# Nanobody substitutions against an ETS domain-containing protein

The target is an ETS domain-containing protein from Protostomia.

Target sequence: IDVNISLWQFLLELLMSETRKDLLDWTDAKGEFKLIKAEEVAKLWGIRKNKPKMNYDKLSRALRYYYDRNIMKKVPGKKFSYQFVN

Starting nanobody, numbered sequentially along the chain: QVQLQESGGGLVQAGGSLRLSCAASGGTGTLYASGWFRQAPGKEREFVAASIASTGTTYYADSVRGRFTISRDNAKNTVYLEMNSLKPEDTAVYYCAAIYEIPLPGGRTRVIMFWGQGTQVTVSS

Structure prediction before any mutation:
Amino acid sequence: IDVNISLWQFLLELLMSETRKDLLDWTDAKGEFKLIKAEEVAKLWGIRKNKPKMNYDKLSRALRYYYDRNIMKKVPGKKFSYQFVN
Amino acid sequence: QVQLQESGGGLVQAGGSLRLSCAASGGTGTLYASGWFRQAPGKEREFVAASIASTGTTYYADSVRGRFTISRDNAKNTVYLEMNSLKPEDTAVYYCAAIYEIPLPGGRTRVIMFWGQGTQVTVSS
């Protein structure tokens, strides 16, 4: 078990498994995805990291850290939409 | 920079098989994951298959499970998609994608998703 899984790895594995397309899914743009039920995604992340108070506010702040590292960007004008940097 | 080149597409009859290849070149990063997506004319792009480099774990879209197999040859930096029992609805441009961790000065890393230009697969009835 990878106890050091990062948030971007967790999100990517969910996207690739396609087992929770009700919560998040790829969109038409390459590398772009949407958190369809953002609070539920945050709940799953909290369970994975044993952080029961995890919520979308905290998850979204963690995603903003990725912008400076060129891992992801927020998609302008689309709520809950992010894109892996290319 | 990492460049991805797909090959192996073409025209095949329904029930037939093809193997797609995606060769990576030009980079020094560590591969995290490889995958395949496809897009038919007038349709949204969809996920097909992926693998995690470190664990070998594979994922498949329900529409291809049991018919397609993703695999990797690490010595050649190449990921494959073996497609069997092809159907006309598999007709699409197939894109390879790969995620690399790239080292940066100061002990930091970047994570970048690279894409190929696509290869056409056409399955005739």

All structures and binding outcomes here come from computer prediction, not from measurement.

## The helix bearing target W8 and M16

Binder Y32 (CDR1) lies against target W8, Q9 and L12, Y59 (CDR2) against M16 and S17, and I99 (CDR3) against W8 and L12. What does Y32I+Y59D+I99V do?

Prediction: Computed affinity falls sharply, and the variant has no reliable placement on the target. Losing two aromatic rings may strip away too much packing surface, but the substitutions cannot be judged separately.

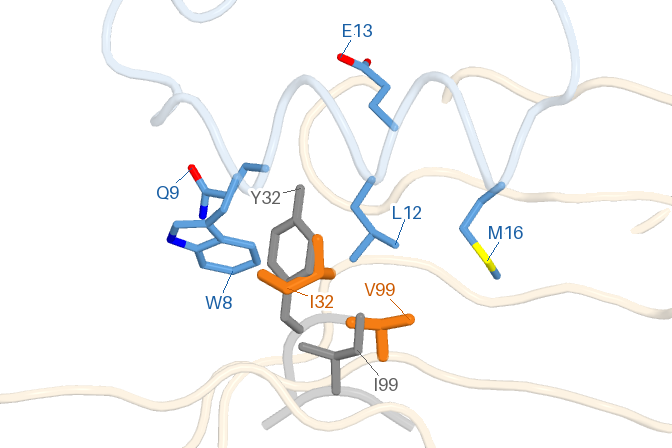
Y32I and I99V near target W8, Q9, L12, E13 and M16, with old side chains gray, new ones orange and target residues blue. Only one of the repeated predictions is pictured each time, with dashes for its possible hydrogen bonds; the description keeps to bonds found in a majority of the models.

Can Y32L alone take over the tyrosine's contacts with target W8, Q9 and L12?

Prediction: It is predicted to weaken binding greatly, leaving the docking uncertain. Leucine is hydrophobic but lacks the flat ring and hydroxyl that may suit this partly polar patch.

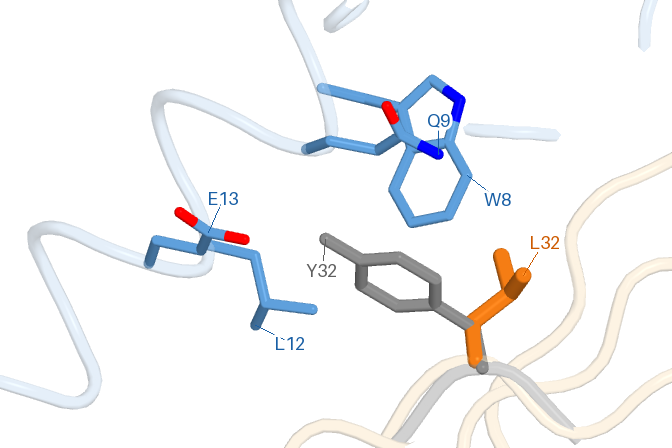
Y32L overlaid on the earlier complex, beside target W8, Q9, L12 and E13.

How does I99L fare, swapping in an isomer against target W8 and L12?

Prediction: The calculation strongly disfavors it and finds no convincing complex. With size unchanged, shape probably matters: isoleucine branches next to the backbone, leucine one carbon farther out.

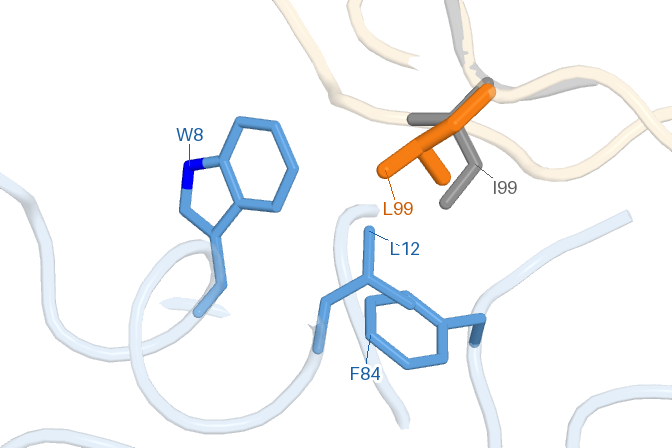
I99L superimposed on the earlier complex, near target W8, L12 and F84.

Binder I52 (CDR2) touches target M16. What follows from Y32I+I52R, which also removes the ring beside W8, Q9 and L12?

Prediction: The pair is predicted to be highly deleterious, with no settled binding mode. A charge may be unwelcome beside methionine, though losing Y32 could be enough.

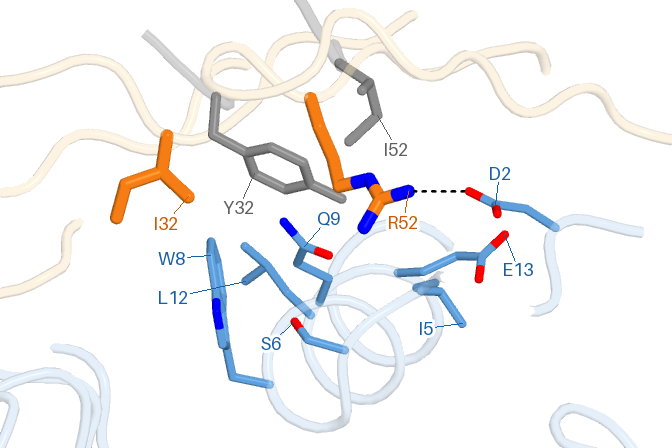
Y32I and I52R with target residues including W8, Q9, L12 and E13.

What if Y32N+Y59G puts smaller residues in place of the tyrosines covering target W8, Q9, L12, M16 and S17?

Prediction: Predicted affinity falls, and the docking is unreliable. Both substitutions give up packing surface, but nothing in the contacts explains why this loss is milder than the previous ones.

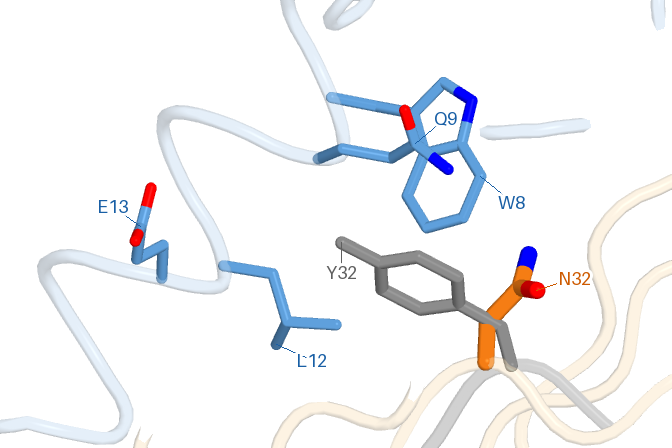
Y32N beside target W8, Q9, L12 and E13.

## CDR3 and the patches around target N70 and V85

In CDR3, V111 touches target W8 and I71, while M113 rests on F84 and forms a backbone hydrogen bond with V85. How does Y32M+V111P+M113L fare, with Y32's helix contacts also in play?

Prediction: It is predicted to diminish binding severely, and no dependable complex emerges. Proline could distort CDR3, but the missing Y32 ring is again a suspect.

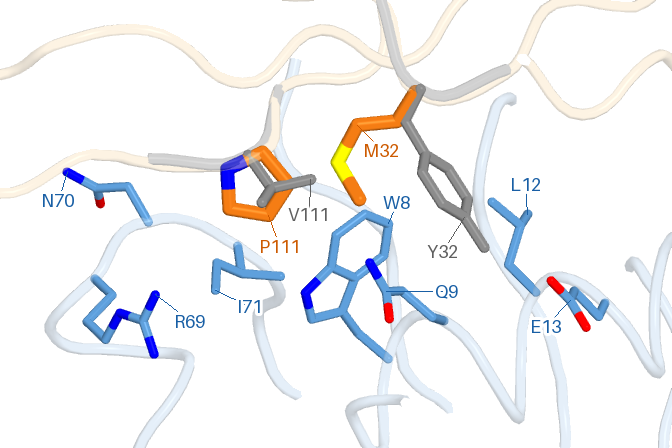
Y32M and V111P overlaid on the earlier complex, near target W8, Q9, L12, N70 and I71.

Binder R110 leans on target N70, and V111 on W8 and I71. What is expected of R110Y+V111E?

Prediction: Modelled affinity drops steeply, with no clear docking. Burying glutamate against two hydrophobic residues is a plausible cause, although the new tyrosine may contribute.

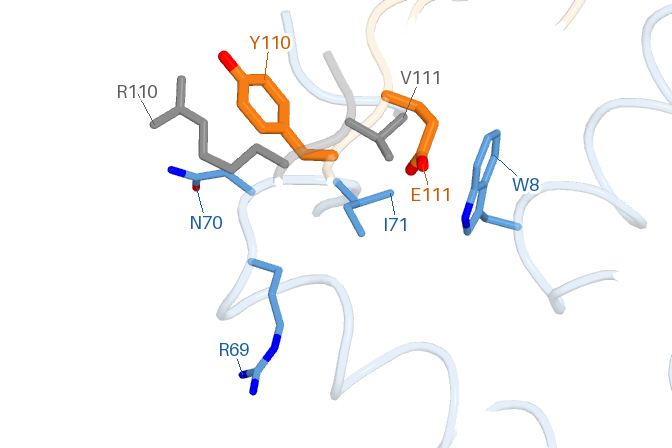
R110Y and V111E near target W8, R69, N70 and I71.

What about R110T+I112L, where binder R110 touches target N70 and I112 touches the terminal N86?

Prediction: The pair is predicted to strengthen binding and is carried into the working design. T110 hydrogen-bonds to the backbone of target R69, L112 shifts its contact to V85, and framework R45 gains a backbone hydrogen bond to D28. Removing a positive charge near R69 may help, as may the hydrophobic pairing with V85.

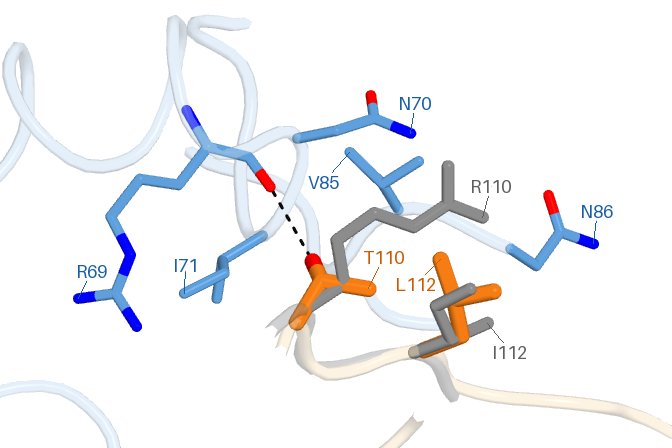
R110T and I112L with target R69, N70, I71, V85 and N86.

## Across CDR1, CDR2 and CDR3

In this new working design, can Y32I alone maintain the contacts with target W8, Q9 and L12?

Prediction: It is strongly disfavored by the calculation, which cannot place it reliably. As with leucine, an aliphatic side chain seems a poor stand-in for this tyrosine.

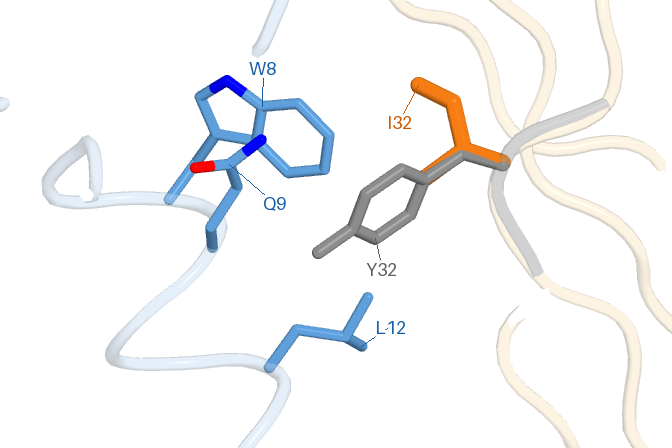
Y32I superimposed on the earlier complex, beside target W8, Q9 and L12.

Binder E101 (CDR3) grazes target W8, T110 bonds to the R69 backbone, and L112 meets V85. What does E101A+T110R+L112P do?

Prediction: Expected affinity falls a long way, and the binding mode is unresolved. Arginine restores a positive charge near R69, and proline may disturb the backbone pairing of neighboring M113. Neither effect is isolated.

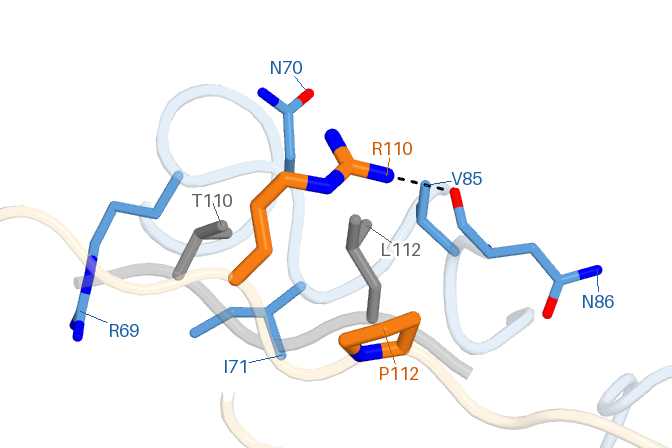
T110R and L112P near target R69, N70, I71, V85 and N86.

Binder Y59 covers target M16 and S17, while R108 (CDR3) sits near the similarly charged R69. How does Y59R+R108S fare?

Prediction: It is predicted to be very deleterious, with no trustworthy docking. Any relief of repulsion at 108 may be outweighed by losing the ring over M16.

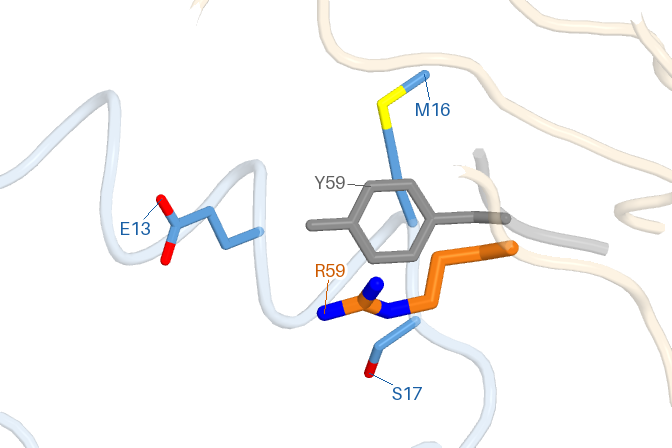
Y59R beside target E13, M16 and S17.

What happens with Y59K alone, at that same contact with target M16 and S17?

Prediction: Lysine is predicted to weaken binding drastically and leaves the complex ill-defined. Despite acidic residues nearby, this site seems to need tyrosine's broad face more than a charge.

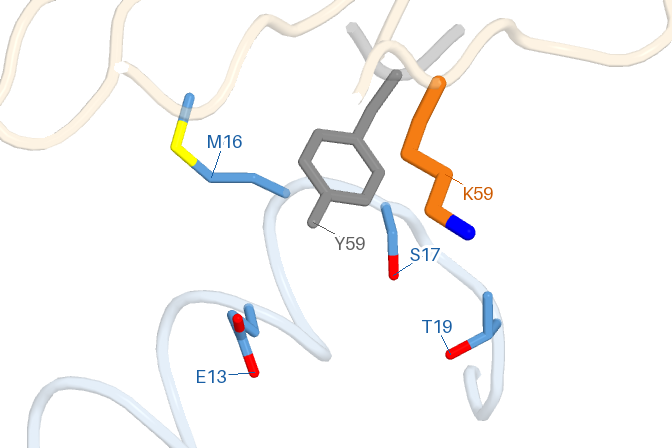
Y59K near target E13, M16, S17 and T19.

Binder T109 (CDR3) makes a backbone hydrogen bond to target R69, Y32 meets W8, Q9 and L12, and M113 meets F84 and V85. What is the effect of Y32L+T109S+M113L?

Prediction: Computed affinity plunges, and no firm placement is found. Y32L was already strongly disfavored alone, so this says little about the other two substitutions.

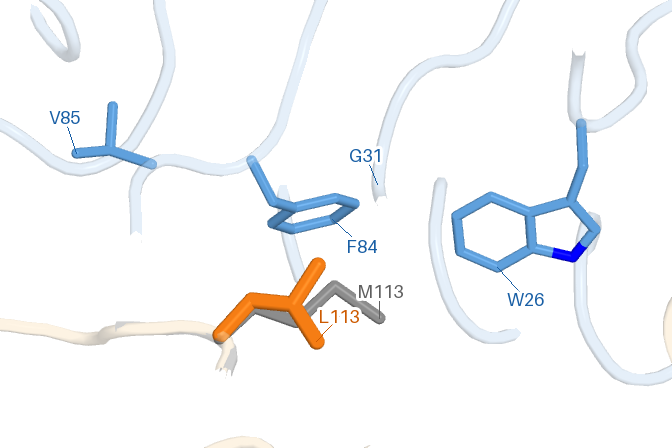
M113L overlaid on the earlier complex, near target W26, G31, F84 and V85.

Y32W+L112Y enlarges the side chain facing target W8, Q9 and L12 and the one facing V85. What results?

Prediction: The calculation heavily disfavors the pair and gives no credible docking. Either ring might crowd its site, and tryptophan also lacks tyrosine's hydroxyl.

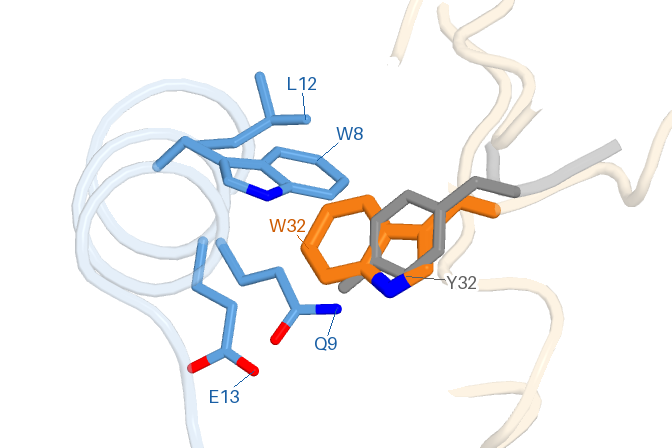
Y32W beside target W8, Q9, L12 and E13.

Binder A50 (CDR2) presses against target M16. What does A50G do by removing its methyl group?

Prediction: It is predicted to boost binding greatly and joins the working design. G50 only brushes M16, while I99 gains a contact with F84. The extra room or backbone freedom may let the surfaces settle together, though the contacts hardly explain so large a gain.

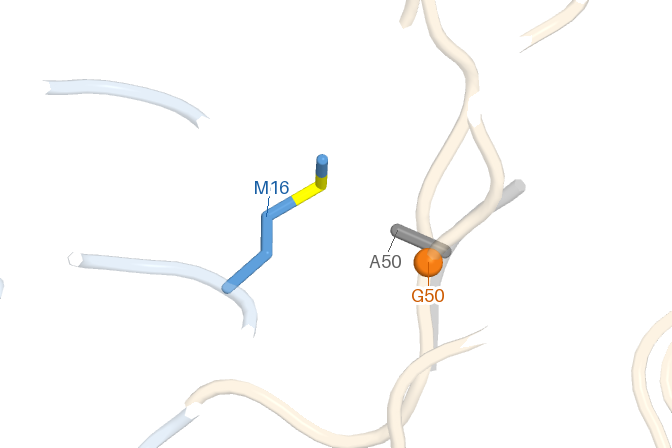
A50G next to target M16.

## CDR3 side chains

Binder R108 now has no lasting target contact, and L112 rests on V85. How does R108Y+L112I compare?

Prediction: The pair is predicted to be neutral and is not retained. Y108 also makes no consistent contact, and I112 returns to N86. Position 112 appears to accept either isomer.

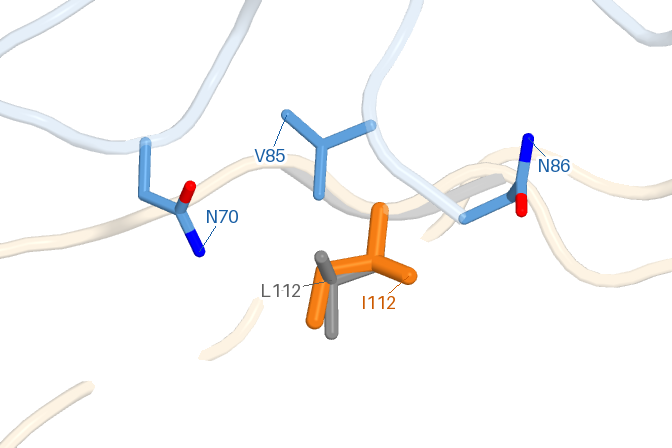
L112I near target N70, V85 and N86.

Binder I99 touches target W8, L12 and F84, L104 (CDR3) has no stable contact, and T110 hydrogen-bonds to the backbone at R69 and N70. What does I99V+L104T+T110E do?

Prediction: Predicted affinity rises, and all three substitutions are kept. V99 holds W8 and L12 but loses F84, T104 remains uninvolved, and E110 lies against N70 and hydrogen-bonds to it. Binder A33 gains contact with M16. Valine preserves isoleucine's branching, and glutamate may suit the vicinity of R69, but neither can be credited individually. The tolerance of valine here suggests that the tyrosine substitutions drove the first variant's loss.

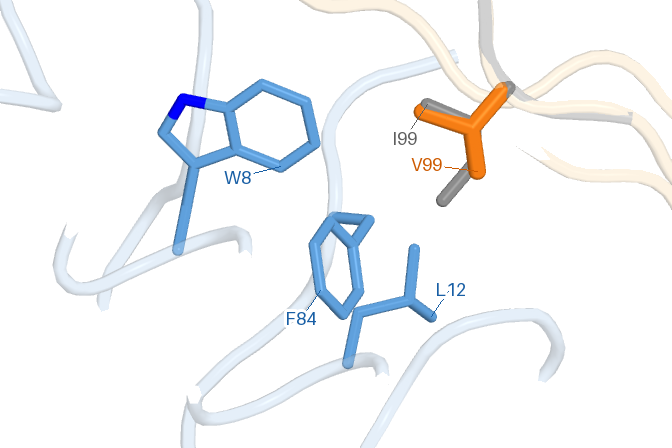
I99V with target W8, L12 and F84.

## What the target wants from a binder

The best design carries A50G+I99V+L104T+R110E+I112L relative to the start. It is predicted to bind far more strongly, with a confidently modelled interface.

Final sequence: QVQLQESGGGLVQAGGSLRLSCAASGGTGTLYASGWFRQAPGKEREFVAGSIASTGTTYYADSVRGRFTISRDNAKNTVYLEMNSLKPEDTAVYYCAAVYEIPTPGGRTEVLMFWGQGTQVTVSS

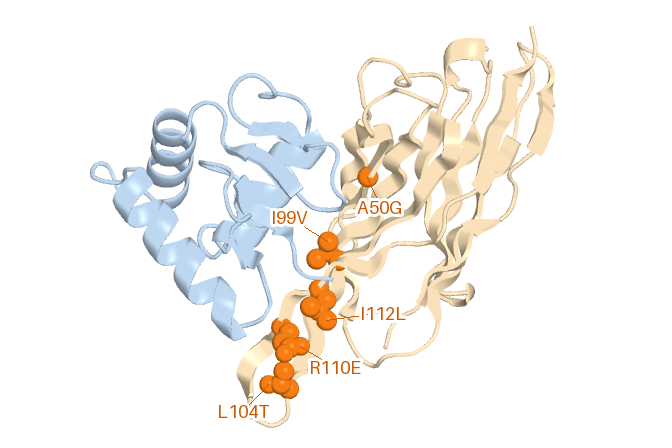
The whole final complex, with the target pale blue, the binder pale orange and side chains that differ from the start as orange spheres.

Along the target helix, the predictions favor tyrosine at binder positions 32 and 59. Y32 covers W8, Q9 and L12 and, in the final model, hydrogen-bonds to E13. Y59 covers M16 and S17. Around M16 they favor glycine at 50, alongside the retained hydrophobic contacts of A33, F47 and I52. Against W8 and L12, position 99 does best with a beta-branched isoleucine or valine.

Farther along CDR3, the favored designs have threonine or glutamate at 110 to hydrogen-bond near target N70, and leucine or isoleucine at 112. They keep V111 against W8 and I71, and M113 against W26 and F84 with its backbone bonded to V85. Framework F37, E44, R45 and W115 meet target W26, D28 and K30, but their requirements are untested.

The calculations argue most directly against aliphatic residues at 32, lysine at 59 and leucine at 99. Charges at 52 or 111, prolines at 111 or 112 and tyrosine at 112 are also suspect, though they appear only in combination with other substitutions.